Designing a minibinder against an Ochrophyta ubiquitin-like protein

The target was a ubiquitin-like domain-containing protein from Ochrophyta, possibly a single domain of it. Its binding site comprised the edge and face of a beta sheet, with neighbouring loops and helices.

Target sequence: MSMYVRLKRKSTTIFLHVEPSDNFQSIKQRAAPLLKTEPGQIGLFTSEDKARELVDLATVGDQEILNDQVLYMVLRKGGDSYEDVEIPMYTEYGGDEKEGR

Starting minibinder, 80 residues: SKEIAELALKVIREVIAEVAKEYGLGTEKANKLIAERAKKRLEELKKEGVPVQFYIEMMENLKKNPDNMKDMDKPRVILL

Predicted complex (target, then binder):
Amino acid sequence: MSMYVRLKRKSTTIFLHVEPSDNFQSIKQRAAPLLKTEPGQIGLFTSEDKARELVDLATVGDQEILNDQVLYMVLRKGGDSYEDVEIPMYTEYGGDEKEGR
Amino acid sequence: SKEIAELALKVIREVIAEVAKEYGLGTEKANKLIAERAKKRLEELKKEGVPVQFYIEMMENLKKNPDNMKDMDKPRVILL
């Protein structure tokens, strides 16, 4: 059974084929050219609030990443800190849904 | 491989364009139809020896979760 994750940053989405044995360093190495940056500049998180960073040596399997899971991708701001994650759309008006597409 | 991923995305984008012309985009019906037609085309490539099984399985998953097909319709989509 093959597995992929969705790496999301701003308007970019990468559907990335992964194996449970892949570590996040290898994932960053694959994403870095697409972002025109170095792997060390990339942070990966399971949530928008950046509560849980996926560290380089951990694996997809060790972190219990699910098929089709969104991973939030951010870049360092020229230092040790990361940019803010782009937040998924919530409406403040009582849950208006997106109109058709 | 990068070449197979680019071919798969090309196929998916061609199907998106066809469905857009016929039904428009953004509906659950359109998203399911994109996934089904793209899967069929990728299955044809597989029969010809192109190693696209991963992308066939991706389309199967997106058919079951059609809202996630919206990510394929965005201008900055990349398959790897």

All structures and binding effects described here were predicted by computer rather than measured at the bench.

At the outset, binder residues Arg76 to Leu80 formed a strand that paired, backbone to backbone, with target Thr13, Phe15 and His17. The binder's third and fourth helices covered target Tyr4 and Phe15, and its Asp71 formed salt bridges with target Arg6 and Lys8. Each candidate was made from the best binder so far, called the parent sequence, and compared with it.

The first candidate carried Lys70Arg in the fourth helix, where the lysine had no lasting target contact. Predicted binding was weaker, and the mutation was dropped. The candidate could not be placed reliably on the target, so the cause remained unclear.

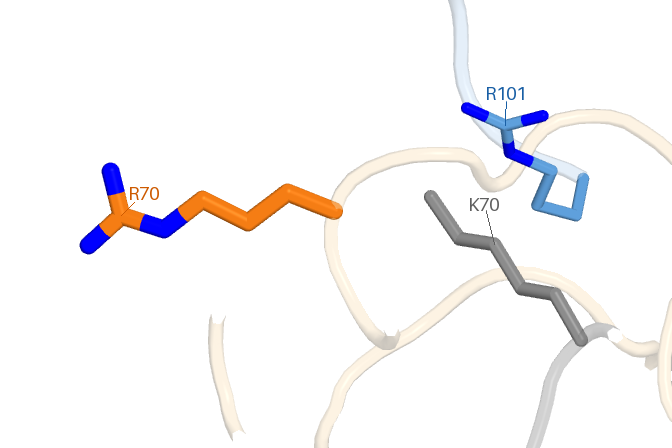
Lys70Arg overlaid on the parent's pose near target Arg101, with the old side chain gray, the new one orange and the target blue. Dashes in these pictures mark polar contacts in a single prediction; the text follows the consensus of the predictions, so the two can differ.

Met72Phe, in the same helix, replaced a methionine that lay against target Phe15. This mutation was expected to hurt and was set aside. No dependable model of the complex emerged to show how the larger, stiffer side chain would sit.

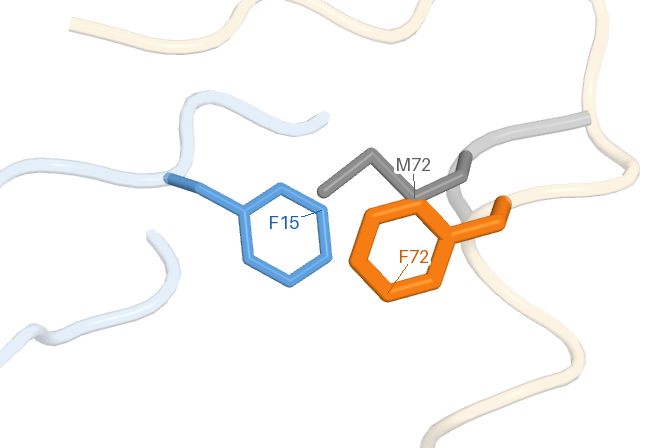
Met72Phe beside target Phe15.

In the binder's strand, Arg76His changed a residue that touched target Thr12 and paired with the backbone of target Thr13. Predicted binding was essentially unchanged, and arginine stayed. Histidine preserved those contacts and also touched target Ser11, which probably made it an adequate substitute in this parent.

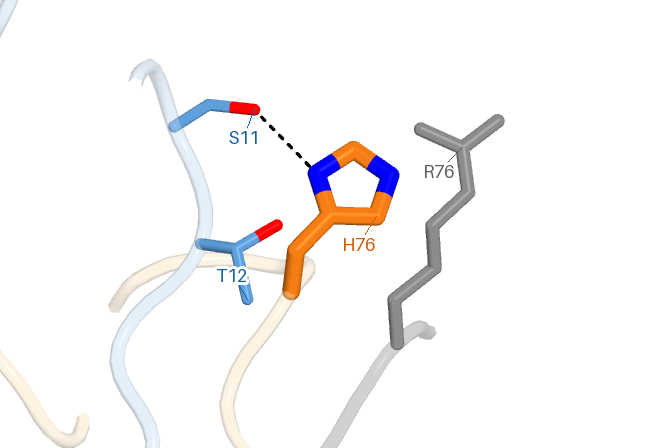
Arg76His with target Ser11 and Thr12.

Asp73Phe replaced a fourth-helix aspartate that made no persistent contact with the target. Predicted binding became much stronger, and this candidate became the parent sequence. The phenylalanine had no steady partner either, but binder Asp71 now packed against target Arg6, while binder Pro75 touched target Ser11 and binder Arg76 formed a backbone hydrogen bond with it. The benefit may have been indirect, through a better seating of the helix and the following loop.

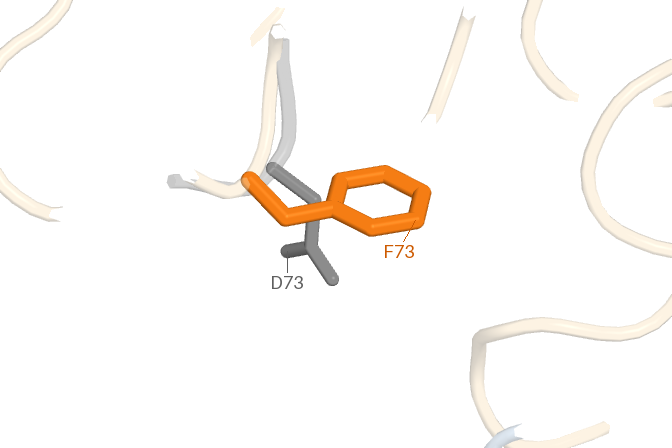
Asp73Phe, with the old binder overlaid on the new pose and no target residue near enough to draw.

In that loop, Lys74Arg altered a lysine that only grazed target Ser11, Thr13 and Tyr90. The mutation was expected to help and was carried forward. Arginine hydrogen-bonded to the backbone of target Pro88. That bond, made possible perhaps by its longer reach, apparently outweighed the nearby positive charge of target Lys8.

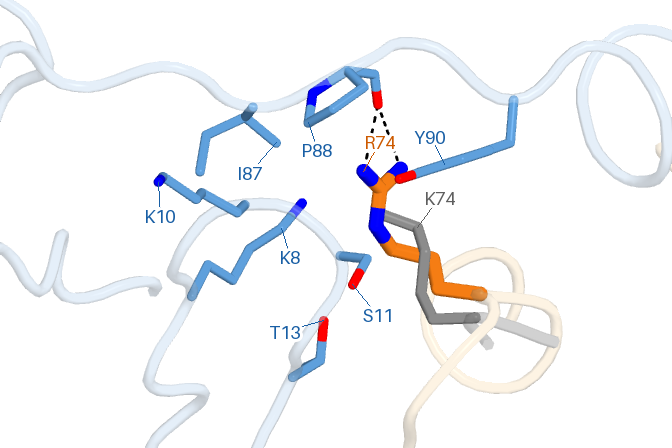
Lys74Arg among target residues including Lys8, Pro88 and Tyr90.

Glu57Ser shortened a third-helix glutamate that hydrogen-bonded to the side chain and backbone of target Ser2. It made little difference to predicted binding, and the parent sequence was retained. Serine kept no stable target contact, suggesting that those bonds were worth little, as often happens where water competes for them.

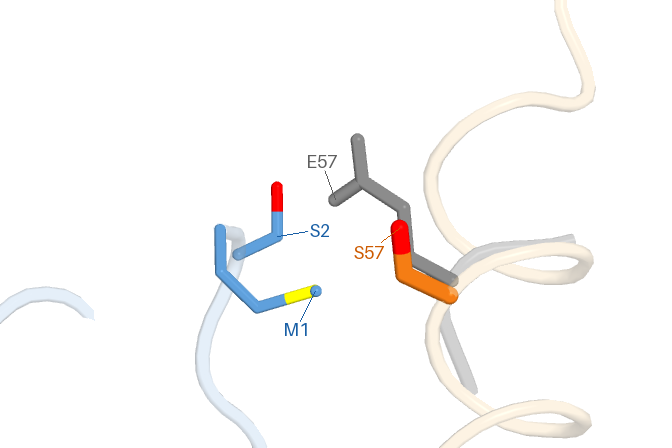
Glu57Ser near target Met1 and Ser2.

Arg74His replaced the loop arginine that lay near target Lys8 and bonded to target Pro88. Predicted binding was far weaker, so arginine remained. Histidine rested against target Tyr90 but lost the hydrogen bond, probably because it was too short to reach that backbone.

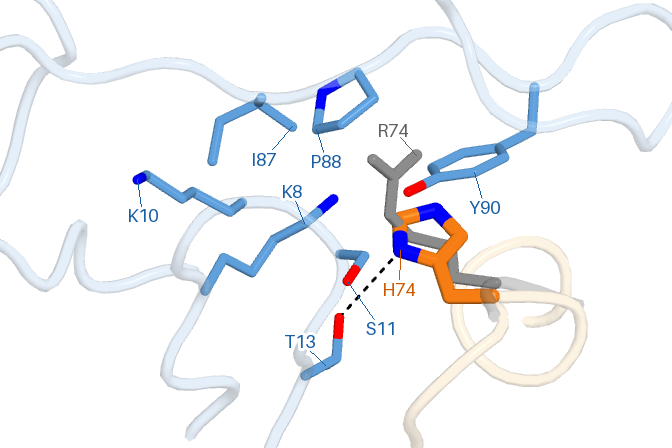
Arg74His with nearby target residues including Lys8, Pro88 and Tyr90.

Asp71Glu lengthened the fourth-helix aspartate that formed salt bridges with target Arg6 and Lys8 and nestled against them, Thr13 and Phe15. This was expected to hurt badly and was not kept. The salt bridges survived, but packing against target Lys8 and Thr13 disappeared, as did the contacts of binder Pro75 and Arg76 with target Ser11. Binder Pro75 instead met target Gly94, and binder Leu80 met target Ile14. The extra methylene seemed to have shifted the binder, so matching charge alone was not enough.

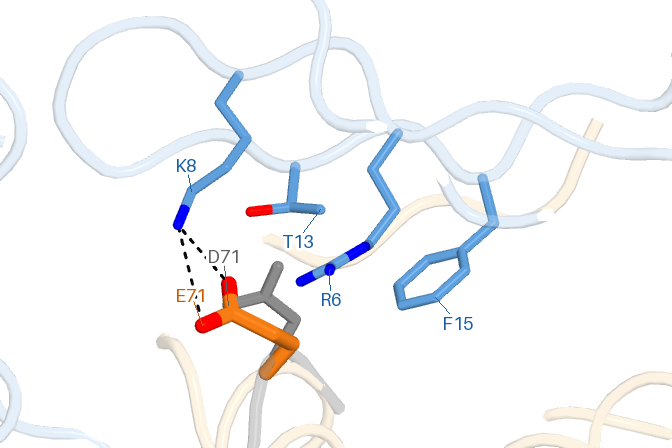
Asp71Glu with target Arg6, Lys8, Thr13 and Phe15.

The next candidate combined Asn65Asp, at a loop residue that brushed target Asp68, with Leu80Phe, at the strand residue that touched target Leu16 and paired with target Phe15 and His17. Predicted binding was much weaker, and neither mutation was adopted. Phe80 kept those contacts and added target Arg30 and Leu34, but Asp65 had no steady partner, and binder Asp71 lost its packing against target Arg6. Repulsion from target Asp68 or extra bulk at the strand's end could have been responsible; the two were not separated.

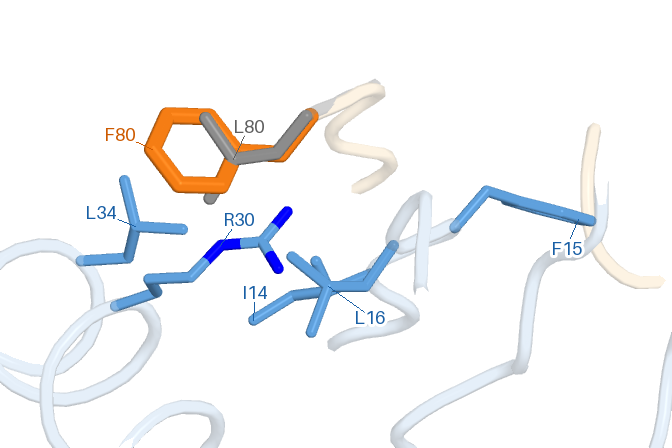
Leu80Phe with target Ile14, Phe15, Leu16, Arg30 and Leu34.

Arg76Gln changed the strand arginine, which by now paired with target Ser11 and Thr13, touched and hydrogen-bonded to Thr12, and bonded to the backbone of Leu34. With weaker predicted binding, the candidate was discarded. Glutamine kept the Thr12 and Thr13 contacts and hydrogen-bonded to Ser11, but the backbone pairing with Ser11 and the bond to Leu34 were lost, and binder Pro75 left Ser11. These contacts had been absent when histidine was tolerated, which may explain the position's new sensitivity.

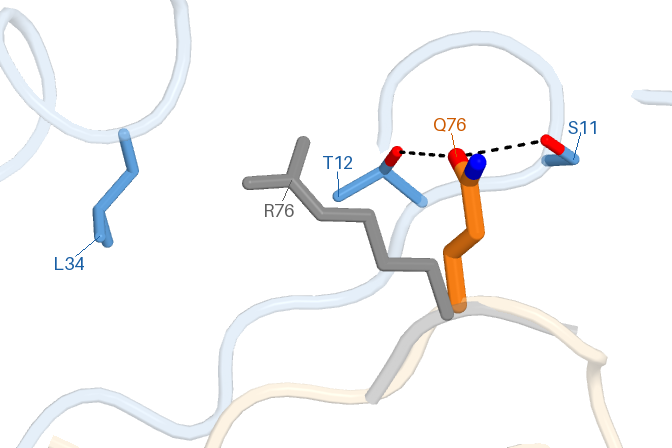
Arg76Gln with target Ser11, Thr12 and Leu34.

Glu57Ser was then paired with Phe73Asn, replacing the glutamate bonded to target Ser2 and a phenylalanine with no regular target partner. Together they were expected to hurt, and the parent sequence stood. Ser57 scarcely reached target Ser2, while Asn73 lay against target Tyr93. Because Glu57Ser alone had been neutral in this parent, Phe73Asn was the likelier cause. Like aspartate, asparagine is small, polar and a poor helix former, and may have supported this segment less well.

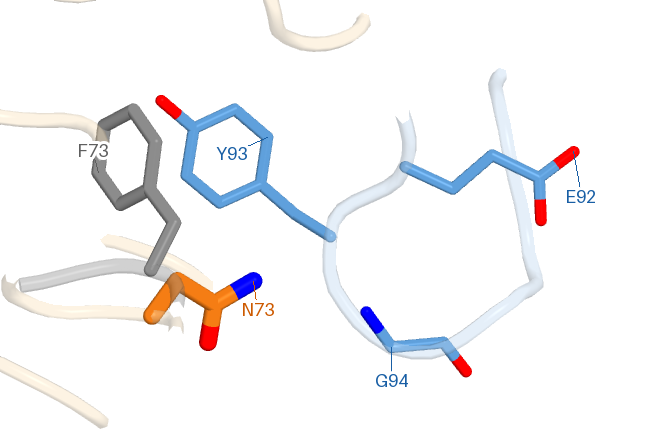
Phe73Asn near target Glu92, Tyr93 and Gly94.

Met58Leu exchanged the third-helix methionine that rested on target Tyr4 and Phe15. Predicted binding weakened sharply, and methionine was kept. Leucine touched the same rings, but binder Asp71 no longer packed against target Arg6 and Lys8. A branched side chain may have changed how the helices settled on the sheet.

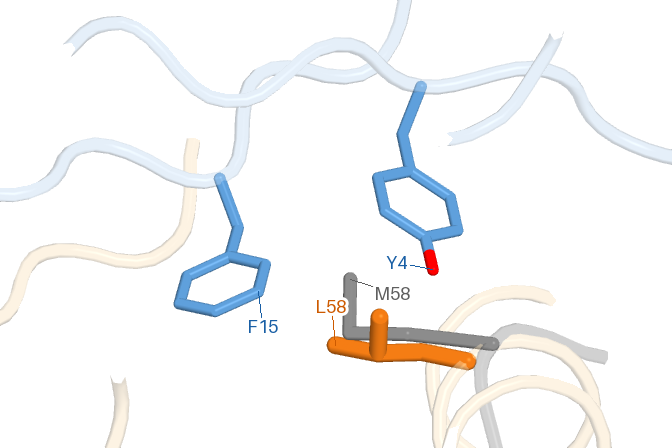
Met58Leu against target Tyr4 and Phe15.

Leu25Ile altered a binder loop residue in glancing contact with target Tyr93. It was expected neither to help nor to hurt and was not carried forward. Isoleucine touched the tyrosine just as lightly, so the difference in shape probably mattered little.

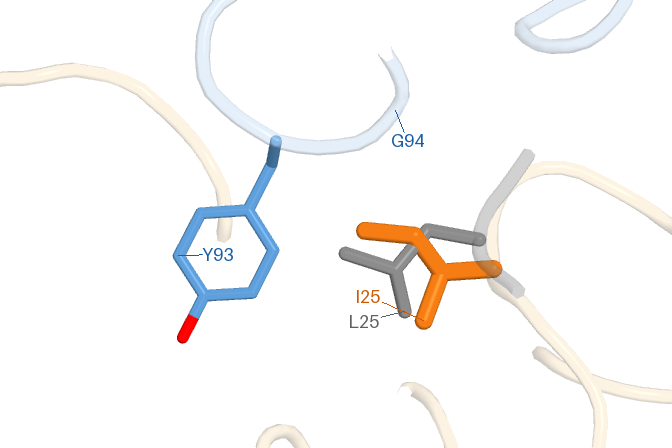
Leu25Ile near target Tyr93 and Gly94.

Another candidate joined Met58Asp, at the methionine over target Tyr4 and Phe15, with Arg76Gln, at the arginine contacting target Ser11, Thr12, Thr13 and Leu34. Predicted binding was far weaker, and both were dropped. No reliable bound arrangement was found. Arg76Gln had already been unfavourable alone, and placing a charge against aromatic rings plausibly added to the cost, though Met58Asp was never tried separately.

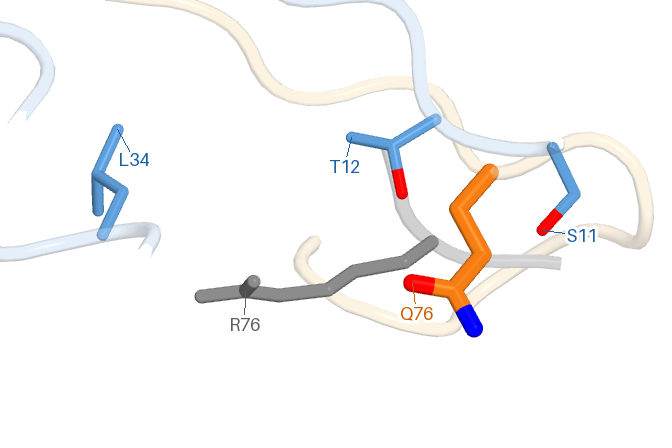
Arg76Gln in the double mutant, with target Ser11, Thr12 and Leu34.

Asn61Val and Met72Phe were tried together, replacing a third-helix asparagine hydrogen-bonded to target Tyr4 and the methionine against target Phe15. Predicted binding was stronger, and both entered the parent sequence. Val61 packed against target Tyr4 and Asp68, and Phe72 against target Phe15, perhaps giving the aromatic patch a better nonpolar cover. Neither mutation could be credited alone. Met72Phe had been unfavourable in the starting design, so its effect may have depended on Val61 or the earlier mutations, or the valine may have outweighed it.

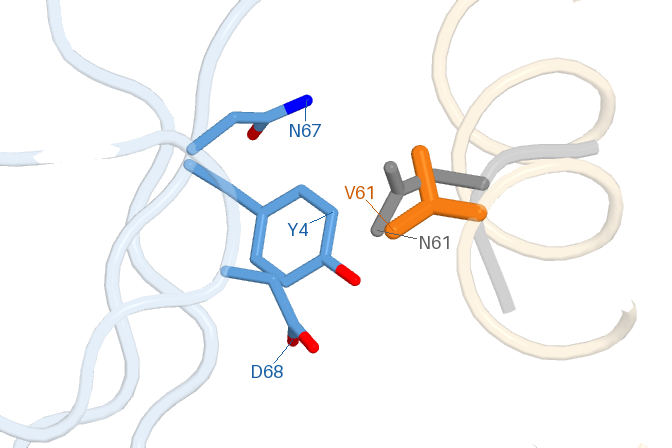
Asn61Val with target Tyr4, Asn67 and Asp68.

Arg74Lys restored the original loop residue in place of an arginine that sat near target Lys8, bonded to target Pro88 and now also leaned on target Tyr90. The reversal was expected to hurt greatly and was rejected. Lysine merely skimmed target Ser11 and Thr13. Binder Asp71 also lost its packing against target Arg6 and Lys8, and binder Arg76 its backbone bond to target Ser11, suggesting that Arg74 had steadied its neighbours on both sides.

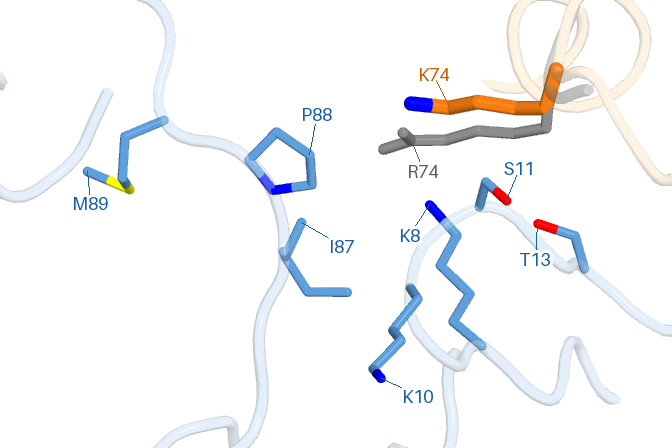
Arg74Lys among target residues including Lys8, Ser11, Thr13 and Pro88.

The best design overall carried Asn61Val, Met72Phe, Asp73Phe and Lys74Arg. Its interface was modelled with confidence, and its predicted binding was much stronger than that of the starting design.

Final sequence: SKEIAELALKVIREVIAEVAKEYGLGTEKANKLIAERAKKRLEELKKEGVPVQFYIEMMEVLKKNPDNMKDFFRPRVILL

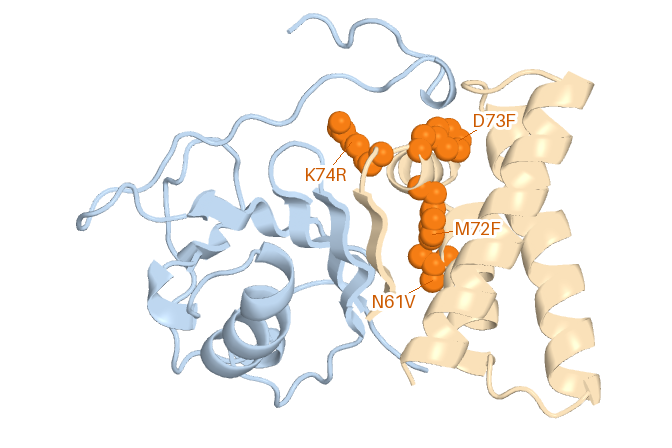
The whole final complex, with the target pale blue, the binder pale orange and the side chains that differ from the start as orange spheres.

Taken together, the predictions favoured a binder that extended the target's sheet with a strand at positions 76 to 80 and covered target Tyr4 and Phe15 with nonpolar side chains. Binder Phe54, Met58, Val61, Phe72, Val77 and Leu79 supplied that cover, with Val61 and Phe72 supported only as a pair. The preferred choices included a flexible methionine at 58, a short aspartate at 71 facing target Arg6 and Lys8, and arginines at 74 and 76 reaching the backbones of target Pro88 and Leu34. Phenylalanine was favoured at 73, where it eventually lay against target Tyr93, while positions 25 and 57 tolerated the substitutions tried.

The predictions argued against leucine at binder position 58, glutamate at 71, small polar residues at 73, lysine or histidine at 74 and glutamine at 76. They also disfavoured Lys70Arg in the starting design, the pairing of Asn65Asp with Leu80Phe and, less certainly, a charge at 58. At the centre of this modelled interface, a side chain needed the fitting length and shape as well as the fitting charge or hydrophobicity.